A nanobody against a PqqD family protein

The surface this nanobody covers, on a PqqD family protein from Pseudonocardiaceae, has three parts: a helix with small hydrophobic residues set between charged ones, the edge of a strand beside it, and a loop near the C-terminus.

Target: MEHTIPLRRADVRTRRYRGVLVIATSERAFELNEEAEFVFRAIDGAATVHDIAARLADRYRYALLDAIADTWALVEALAERNVVVTAPGQAGATSSYGWTSPSAL

Starting nanobody: QVQLVESGGGLVQAGDSLRLSCAASGRTHSIAEMGWFRQAPGKERERVASIARFVDETDYADSVKGRFTISRDNAKRTLYLQMNTLKPEDTAVYYCAARATGGRLYWGQGTQVTVSS

The predicted pose of the binder on its target:
């Protein structure tokens, strides 16, 4: 999945509040931490997950394989929140995220 | 491979406080969310609190709101649950959990919390 090119959804808005990047979708708003902001700002519709991870690893000085895992985990979390899409055929999928499900036990 | 080890459980009196810790090790970079679950005798395991890794989101069961606080220390790769104003109803085995990419779940072995009246 590191060759995937993430795309920001067109209906996403951003603003900075007290030094924190806030992302708003039609459903809600999220505050990103520093590492998540770095990755989000690298999403330009051309860079792959691998490309973004290479920049993350260089910026924060850690192993590329770990940065790929981090970048993918963040991209997946943003996709669950309708902030990005990871494939053209998945655009417009109904939002259904259960990344925290009490019944998952 | 992620390993989770809970600590900090014990026997306390109603009204006391207790802090649980969960040490995470292994390939933790794929983890997107962590949480605390509990299971009382004869009951289903229930979510107590959860915290997202990349966004500023926490969630609490209604029964613990205002009394329990989830937090993490990323440098130590440790998850915490501060439990204040404990009640006998909070008696349970408490489990640390992590959710990874693709929905994979990891569980600790649990730590017993017993609150006597």
């Amino acid at each position: 999945m590191e060759h995937t090119i993430p795309l920001r959804r067109a209906d996403v808005r951003t603003r900075r509040y007290r030094g924190v990047l806030v992302i708003a979708t039609s459903e809600r708003a999220f505050e990103l931490n520093e590492e998540a902001e770095f990755v989000f700002r690298a999403i330009d519709g051309a860079a792959t997950v691998h490309d973004i991870a290479a920049r993350l690893a260089d910026r924060y000085r850690y192993a590329l394989l770990d940065a790929i895992a981090d970048t993918w985990a963040l991209v997946e979390a943003l996709a669950e929140r309708n902030v990005v899409v990871t494939a053209p055929g998945q655009a417009g999928a109904t939002s259904s995220y259960g990344w925290t499900s009490p019944s998952a036990l | 491979q992620v390993q989770l080890v809970e600590s900090g459980g014990g026997l306390v009196q109603a009204g006391d406080s207790l802090r649980l810790s969960c040490a995470a090790s292994g390939r933790t970079h794929s983890i997107a969310e962590m949480g605390w679950f509990r299971q009382a005798p004869g009951k289903e395991r229930e979510r107590v609190a959860s915290i997202a890794r990349f966004v500023d989101e926490t969630d609490y069961a209604d029964s613990v709101k205002g009394r329990f606080t989830i937090s993490r220390d990323n440098a130590k790769r440790t998850l915490y649950l501060q439990m204040n104003t404990l009640k006998p109803e909070d008696t349970a085995v408490y489990y640390c959990a992590a959710r990874a990419t693709g929905g994979r779940l990891y569980w600790g072995q649990g730590t017993q919390v017993t609150v006597s009246s």

All structures here are modelled, so every effect on binding is a prediction, not a measurement. Numbering runs sequentially along each chain rather than by an antibody scheme. Each step alters the parent sequence, meaning the best design so far.

Step 1 is F54Y, in CDR2, and predicted binding is far worse than that of the parent sequence. The binder's Phe54 rests against target Ala73 and Leu74 while its backbone hydrogen bonds to that of Asn33. Tyrosine leaves no reliable bound structure, perhaps because its hydroxyl finds neither room nor a partner there.

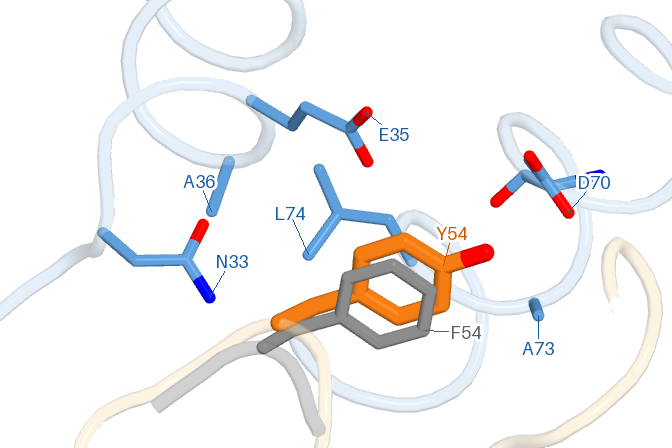
F54Y near target Asn33, Ala73 and Leu74, with the old side chain gray, the new one orange and target residues blue. Only one of the repeated predictions is pictured each time, with dashes for its possible hydrogen bonds; only those that persist from model to model count as bonds in the text.

Step 2 pairs S50R in CDR2 with L105F in CDR3. Under this variant, interaction is expected to be disfavoured. Neither original residue touches the target consistently, and the variant has no dependable placement, so contacts cannot explain the drop.

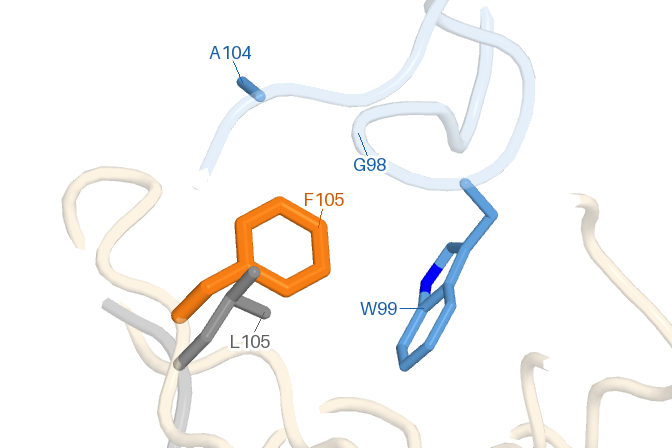
L105F near target Gly98, Trp99 and Ala104.

In step 3, with S30G in CDR1, the binder is modelled to hold the target much more firmly. Ser30 only grazes target Ala69 and Ala73, whereas Gly30 makes a backbone hydrogen bond to Asp70. Glycine may let this loop settle against the helix. Binder Arg45 loses contact with target Leu105, but the variant becomes the parent sequence.

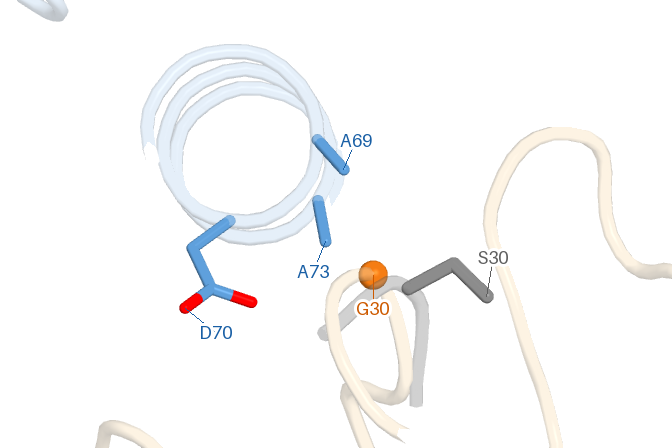
S30G near target Ala69, Asp70 and Ala73.

Step 4 combines A52I, R53S and F54W in CDR2, and computed binding is far worse than the parent's. The model can no longer place the binder with confidence. Ala52 only brushes target Arg81, but serine cannot replace Arg53's salt bridge to Asp70, and tryptophan may crowd the site Phe54 fills. Any of the three could be responsible.

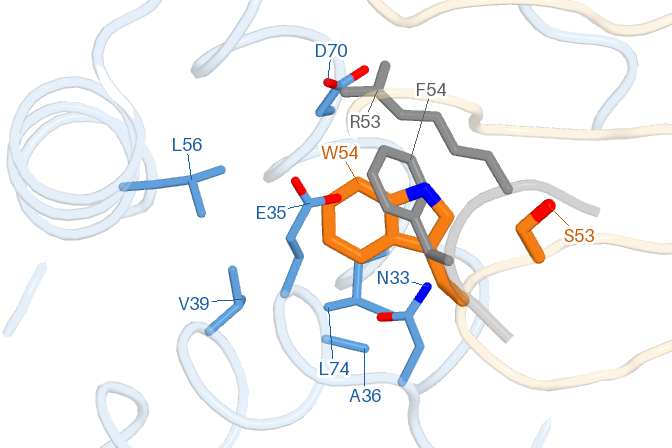
F54W and R53S near target Asn33, Asp70 and Leu74.

Step 5 brings R27N, S50G and F54V, and the predicted interaction is disfavoured. Binder Arg27 has a salt bridge to target Asp66 and a hydrogen bond to Leu65's backbone; asparagine offers only a hydrogen bond to Asp66. Gly50 loses a faint touch on target Trp99. Val54 keeps the Asn33 backbone bond and the Leu74 contact but trades Ala73 for Ala77. Binder Arg53 gains a salt bridge to Glu35, apparently too little to compensate.

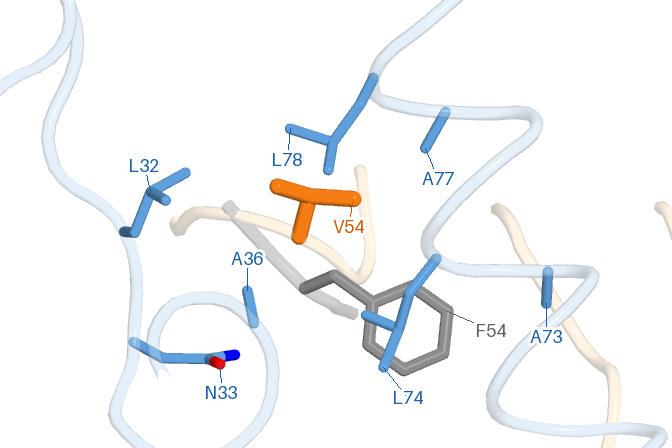
F54V near target Asn33, Ala73, Leu74 and Ala77.

With step 6, A32I in CDR1 and G103N in CDR3, the binder is expected to grip more firmly. Ala32 hardly reaches target Ala73, while isoleucine lies across Ala73, Glu76 and Ala77, whose two alanines leave room for a larger hydrophobic group. Asn103 adds a light touch on target Tyr97 and Gly98, where glycine had no steady contact. The packing is a plausible explanation, though neither swap is tested alone. Both carry forward.

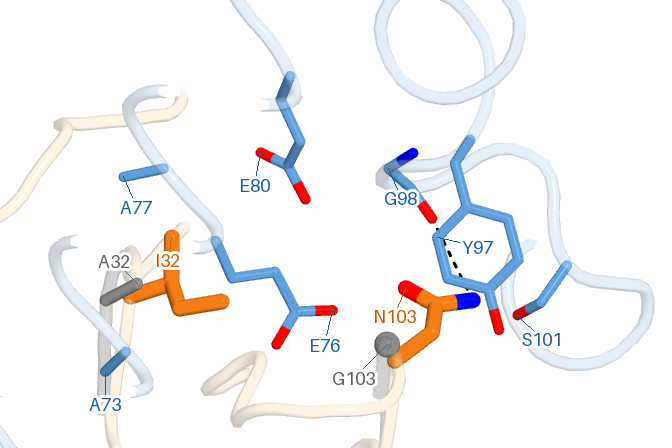
A32I and G103N near target Ala73, Glu76, Ala77, Tyr97 and Gly98.

After step 7, which makes A52D, R99K and G102Y, predicted binding falls far below the parent's. Binder Asp52 gains a salt bridge to target Arg81. Lys99, however, loses arginine's salt bridge to target Glu80, though it lies against Tyr97 and Trp99, and Tyr102 loses glycine's backbone hydrogen bond to Glu76. Binder Glu33 also drops its hydrogen bond to target Trp99. These losses seem to outweigh the new ion pair.

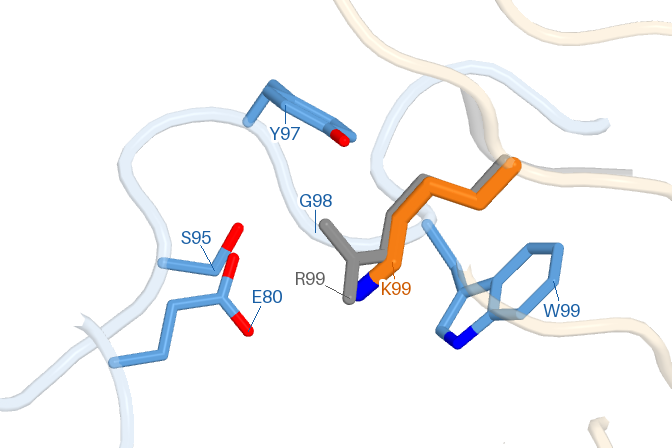
R99K near target Glu80, Tyr97 and Trp99.

Under step 8's G30T, E33D and D56S, interaction is computed to be favoured. Binder Asp33 keeps glutamate's hydrogen bond and packing with target Trp99, but no longer sits close to the like charge of Glu80. Ser56 keeps the backbone pairing with target Glu31 while removing another such encounter. Thr30 gives up the bond to Asp70 and only skims Ala69 and Ala73, and binder Arg27 loses its salt bridge to Asp66. Reduced repulsion may outweigh those losses. All three swaps enter the parent sequence.

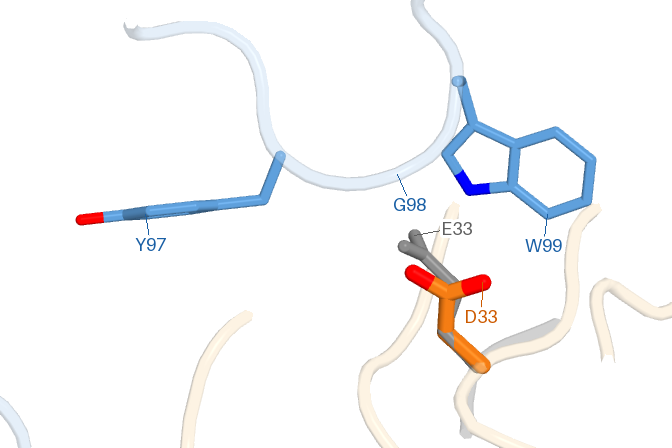
E33D near target Tyr97, Gly98 and Trp99.

In step 9, with T30S, the modelled hold is about as firm as before. Both side chains just graze target Ala69 and Ala73, so threonine's methyl group seems to add little. Thr30 stays.

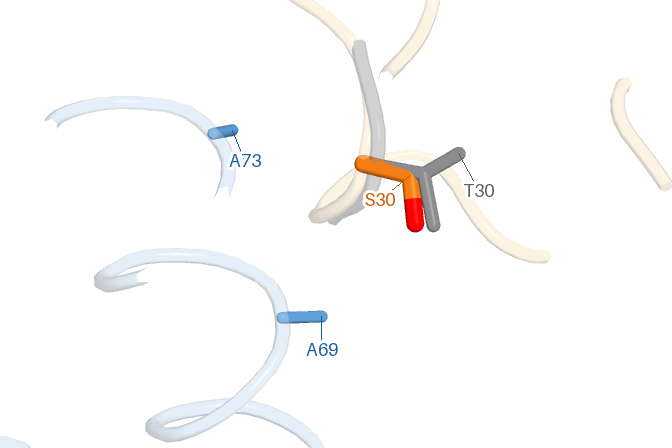
T30S near target Ala69 and Ala73.

Step 10 is D33P, and expected binding is far worse than the parent's. Binder Asp33 both hydrogen bonds to target Trp99 and packs against it, while the variant yields no trustworthy complex. Proline's side chain cannot make that bond, and its ring may also distort CDR1.

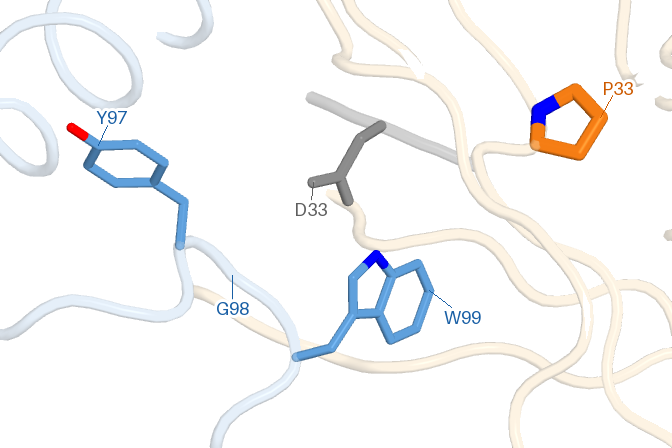
D33P laid onto the parent's pose, near target Tyr97, Gly98 and Trp99.

Step 11 makes I32L, M34Q and L105R, and the predicted interaction is essentially unaffected. Binder Leu32 keeps target Ala73 and Glu76 but loses Ala77, and Gln34 touches Trp99 as lightly as methionine does. Arg105, like leucine, lies against target Trp99 and adds a hydrogen bond to Gly98's backbone. Binder Glu57 gains one to Tyr97. Gains and losses may cancel, and the parent is kept.

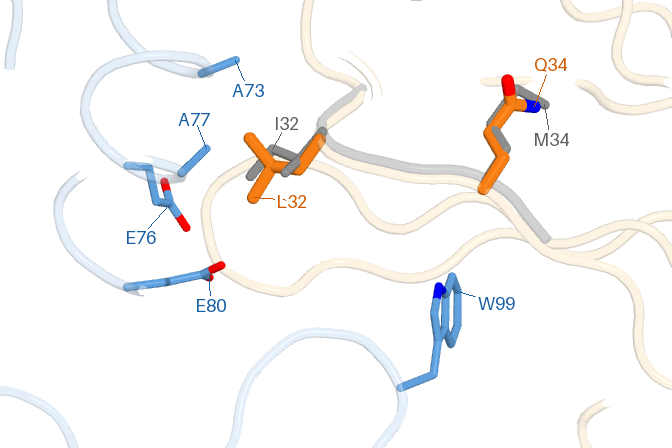
I32L and M34Q near target Ala73, Glu76, Ala77 and Trp99.

With L105I in step 12, the binder is computed to hold on just as firmly. Isoleucine leans on target Trp99 as leucine does, suggesting that the branching of this side chain matters little. Leu105 remains.

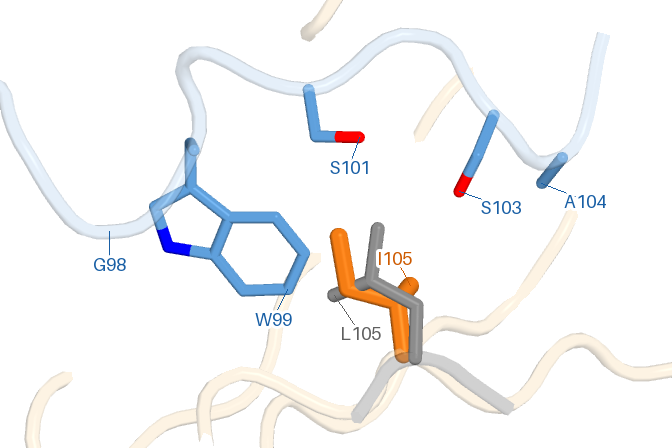
L105I near target Gly98, Trp99 and Ala104.

Step 13 tries L105F alone, and predicted binding is on par with the parent's, which is retained. The ring takes over leucine's contact with target Trp99. This tolerance points to S50R as the trouble in step 2, although the parent has changed since then.

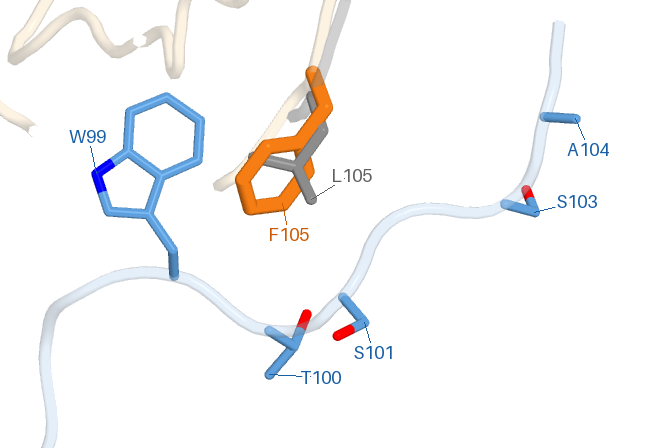
L105F near target Trp99, Ser103 and Ala104.

Under step 14's H29G and T101N, the modelled interaction is strongly disfavoured. Binder His29 packs against target Tyr62, Asp66 and Asp70 and hydrogen bonds to Asp70, whereas glycine only brushes the helix. Asn101 keeps threonine's contacts with target Trp72 and Ala73 and adds a hydrogen bond to Glu76. Losing the histidine is therefore the likelier cause, though it is not isolated.

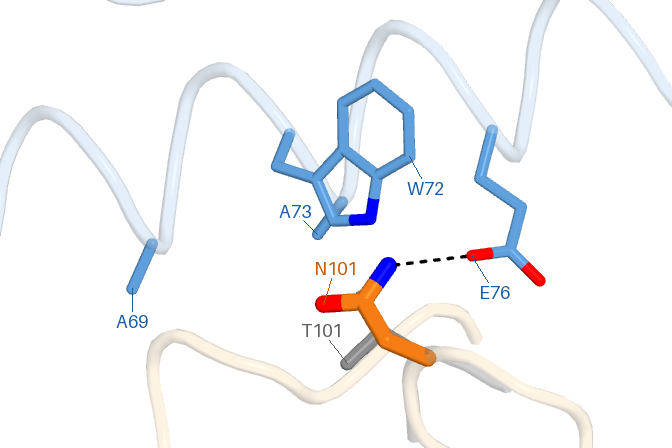
T101N near target Trp72, Ala73 and Glu76.

In step 15, with R99Y, the binder is expected to hold the target less firmly. Tyrosine still lies against target Trp99, but turns the salt bridge with Glu80 into a hydrogen bond. Binder Asp33 gains a salt bridge to Arg81, yet ends up near Glu80 and loses its bond to Trp99. Lysine also failed to pair with Glu80, so arginine's reach probably matters along with its charge.

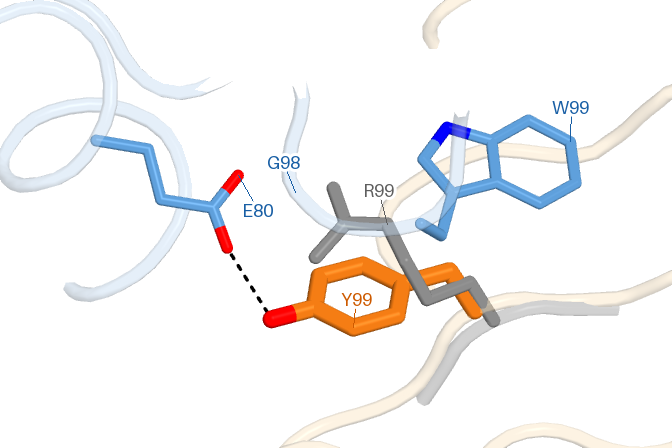
R99Y near target Glu80, Gly98 and Trp99.

Step 16 is S56D, and computed binding matches the parent's, so Ser56 stays. The backbone pairing with target Glu31 persists, the like charges meet again, and binder Arg53 gains a salt bridge to Glu35. Removing this aspartate thus seems an unlikely source of step 8's gain. E33D is a stronger candidate, though never tested alone.

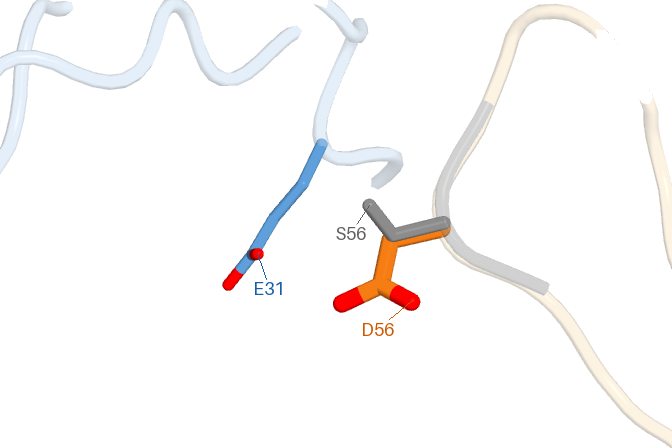
S56D beside target Glu31.

The best design overall comes from step 8. It differs from the start by S30T, A32I, E33D, D56S and G103N, and is predicted to bind far better, with a confidently modelled interface.

Final nanobody: QVQLVESGGGLVQAGDSLRLSCAASGRTHTIIDMGWFRQAPGKERERVASIARFVSETDYADSVKGRFTISRDNAKRTLYLQMNTLKPEDTAVYYCAARATGNRLYWGQGTQVTVSS

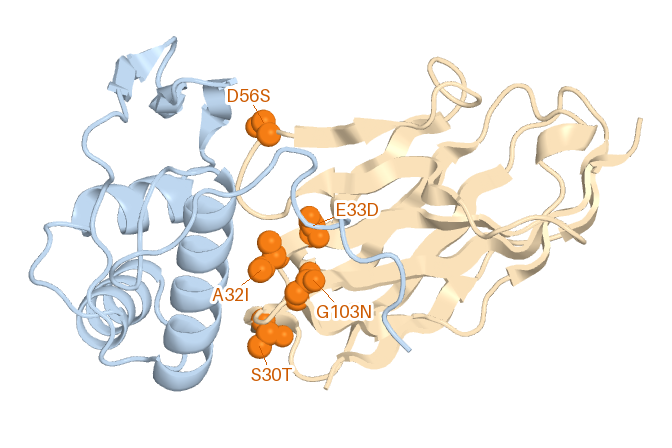
The final complex, with the target pale blue, the binder pale orange and side chains that differ from the start as orange spheres.

Along the target's helix, the predictions favour binder His29 and Arg53 at Asp70, an arginine at 99 to reach Glu80, and Gly102 bonding to Glu76. Between these charges they favour hydrophobic packing, with Phe54 on Ala73 and Leu74 and isoleucine or leucine at 32. The strand edge pairs with the CDR2 backbone, accepting serine or aspartate at 56. Target Trp99 takes a hydrogen bond from binder Asp33 and packs against position 105, where leucine, isoleucine and phenylalanine serve about equally.

The predictions argue against tyrosine at binder positions 54 and 99 and proline at 33. Less certainly, since these swaps came in groups, they argue against tryptophan or valine at 54, arginine at 50, and stripping away His29 or Arg53. A new salt bridge elsewhere is not expected to make up for losing these central contacts.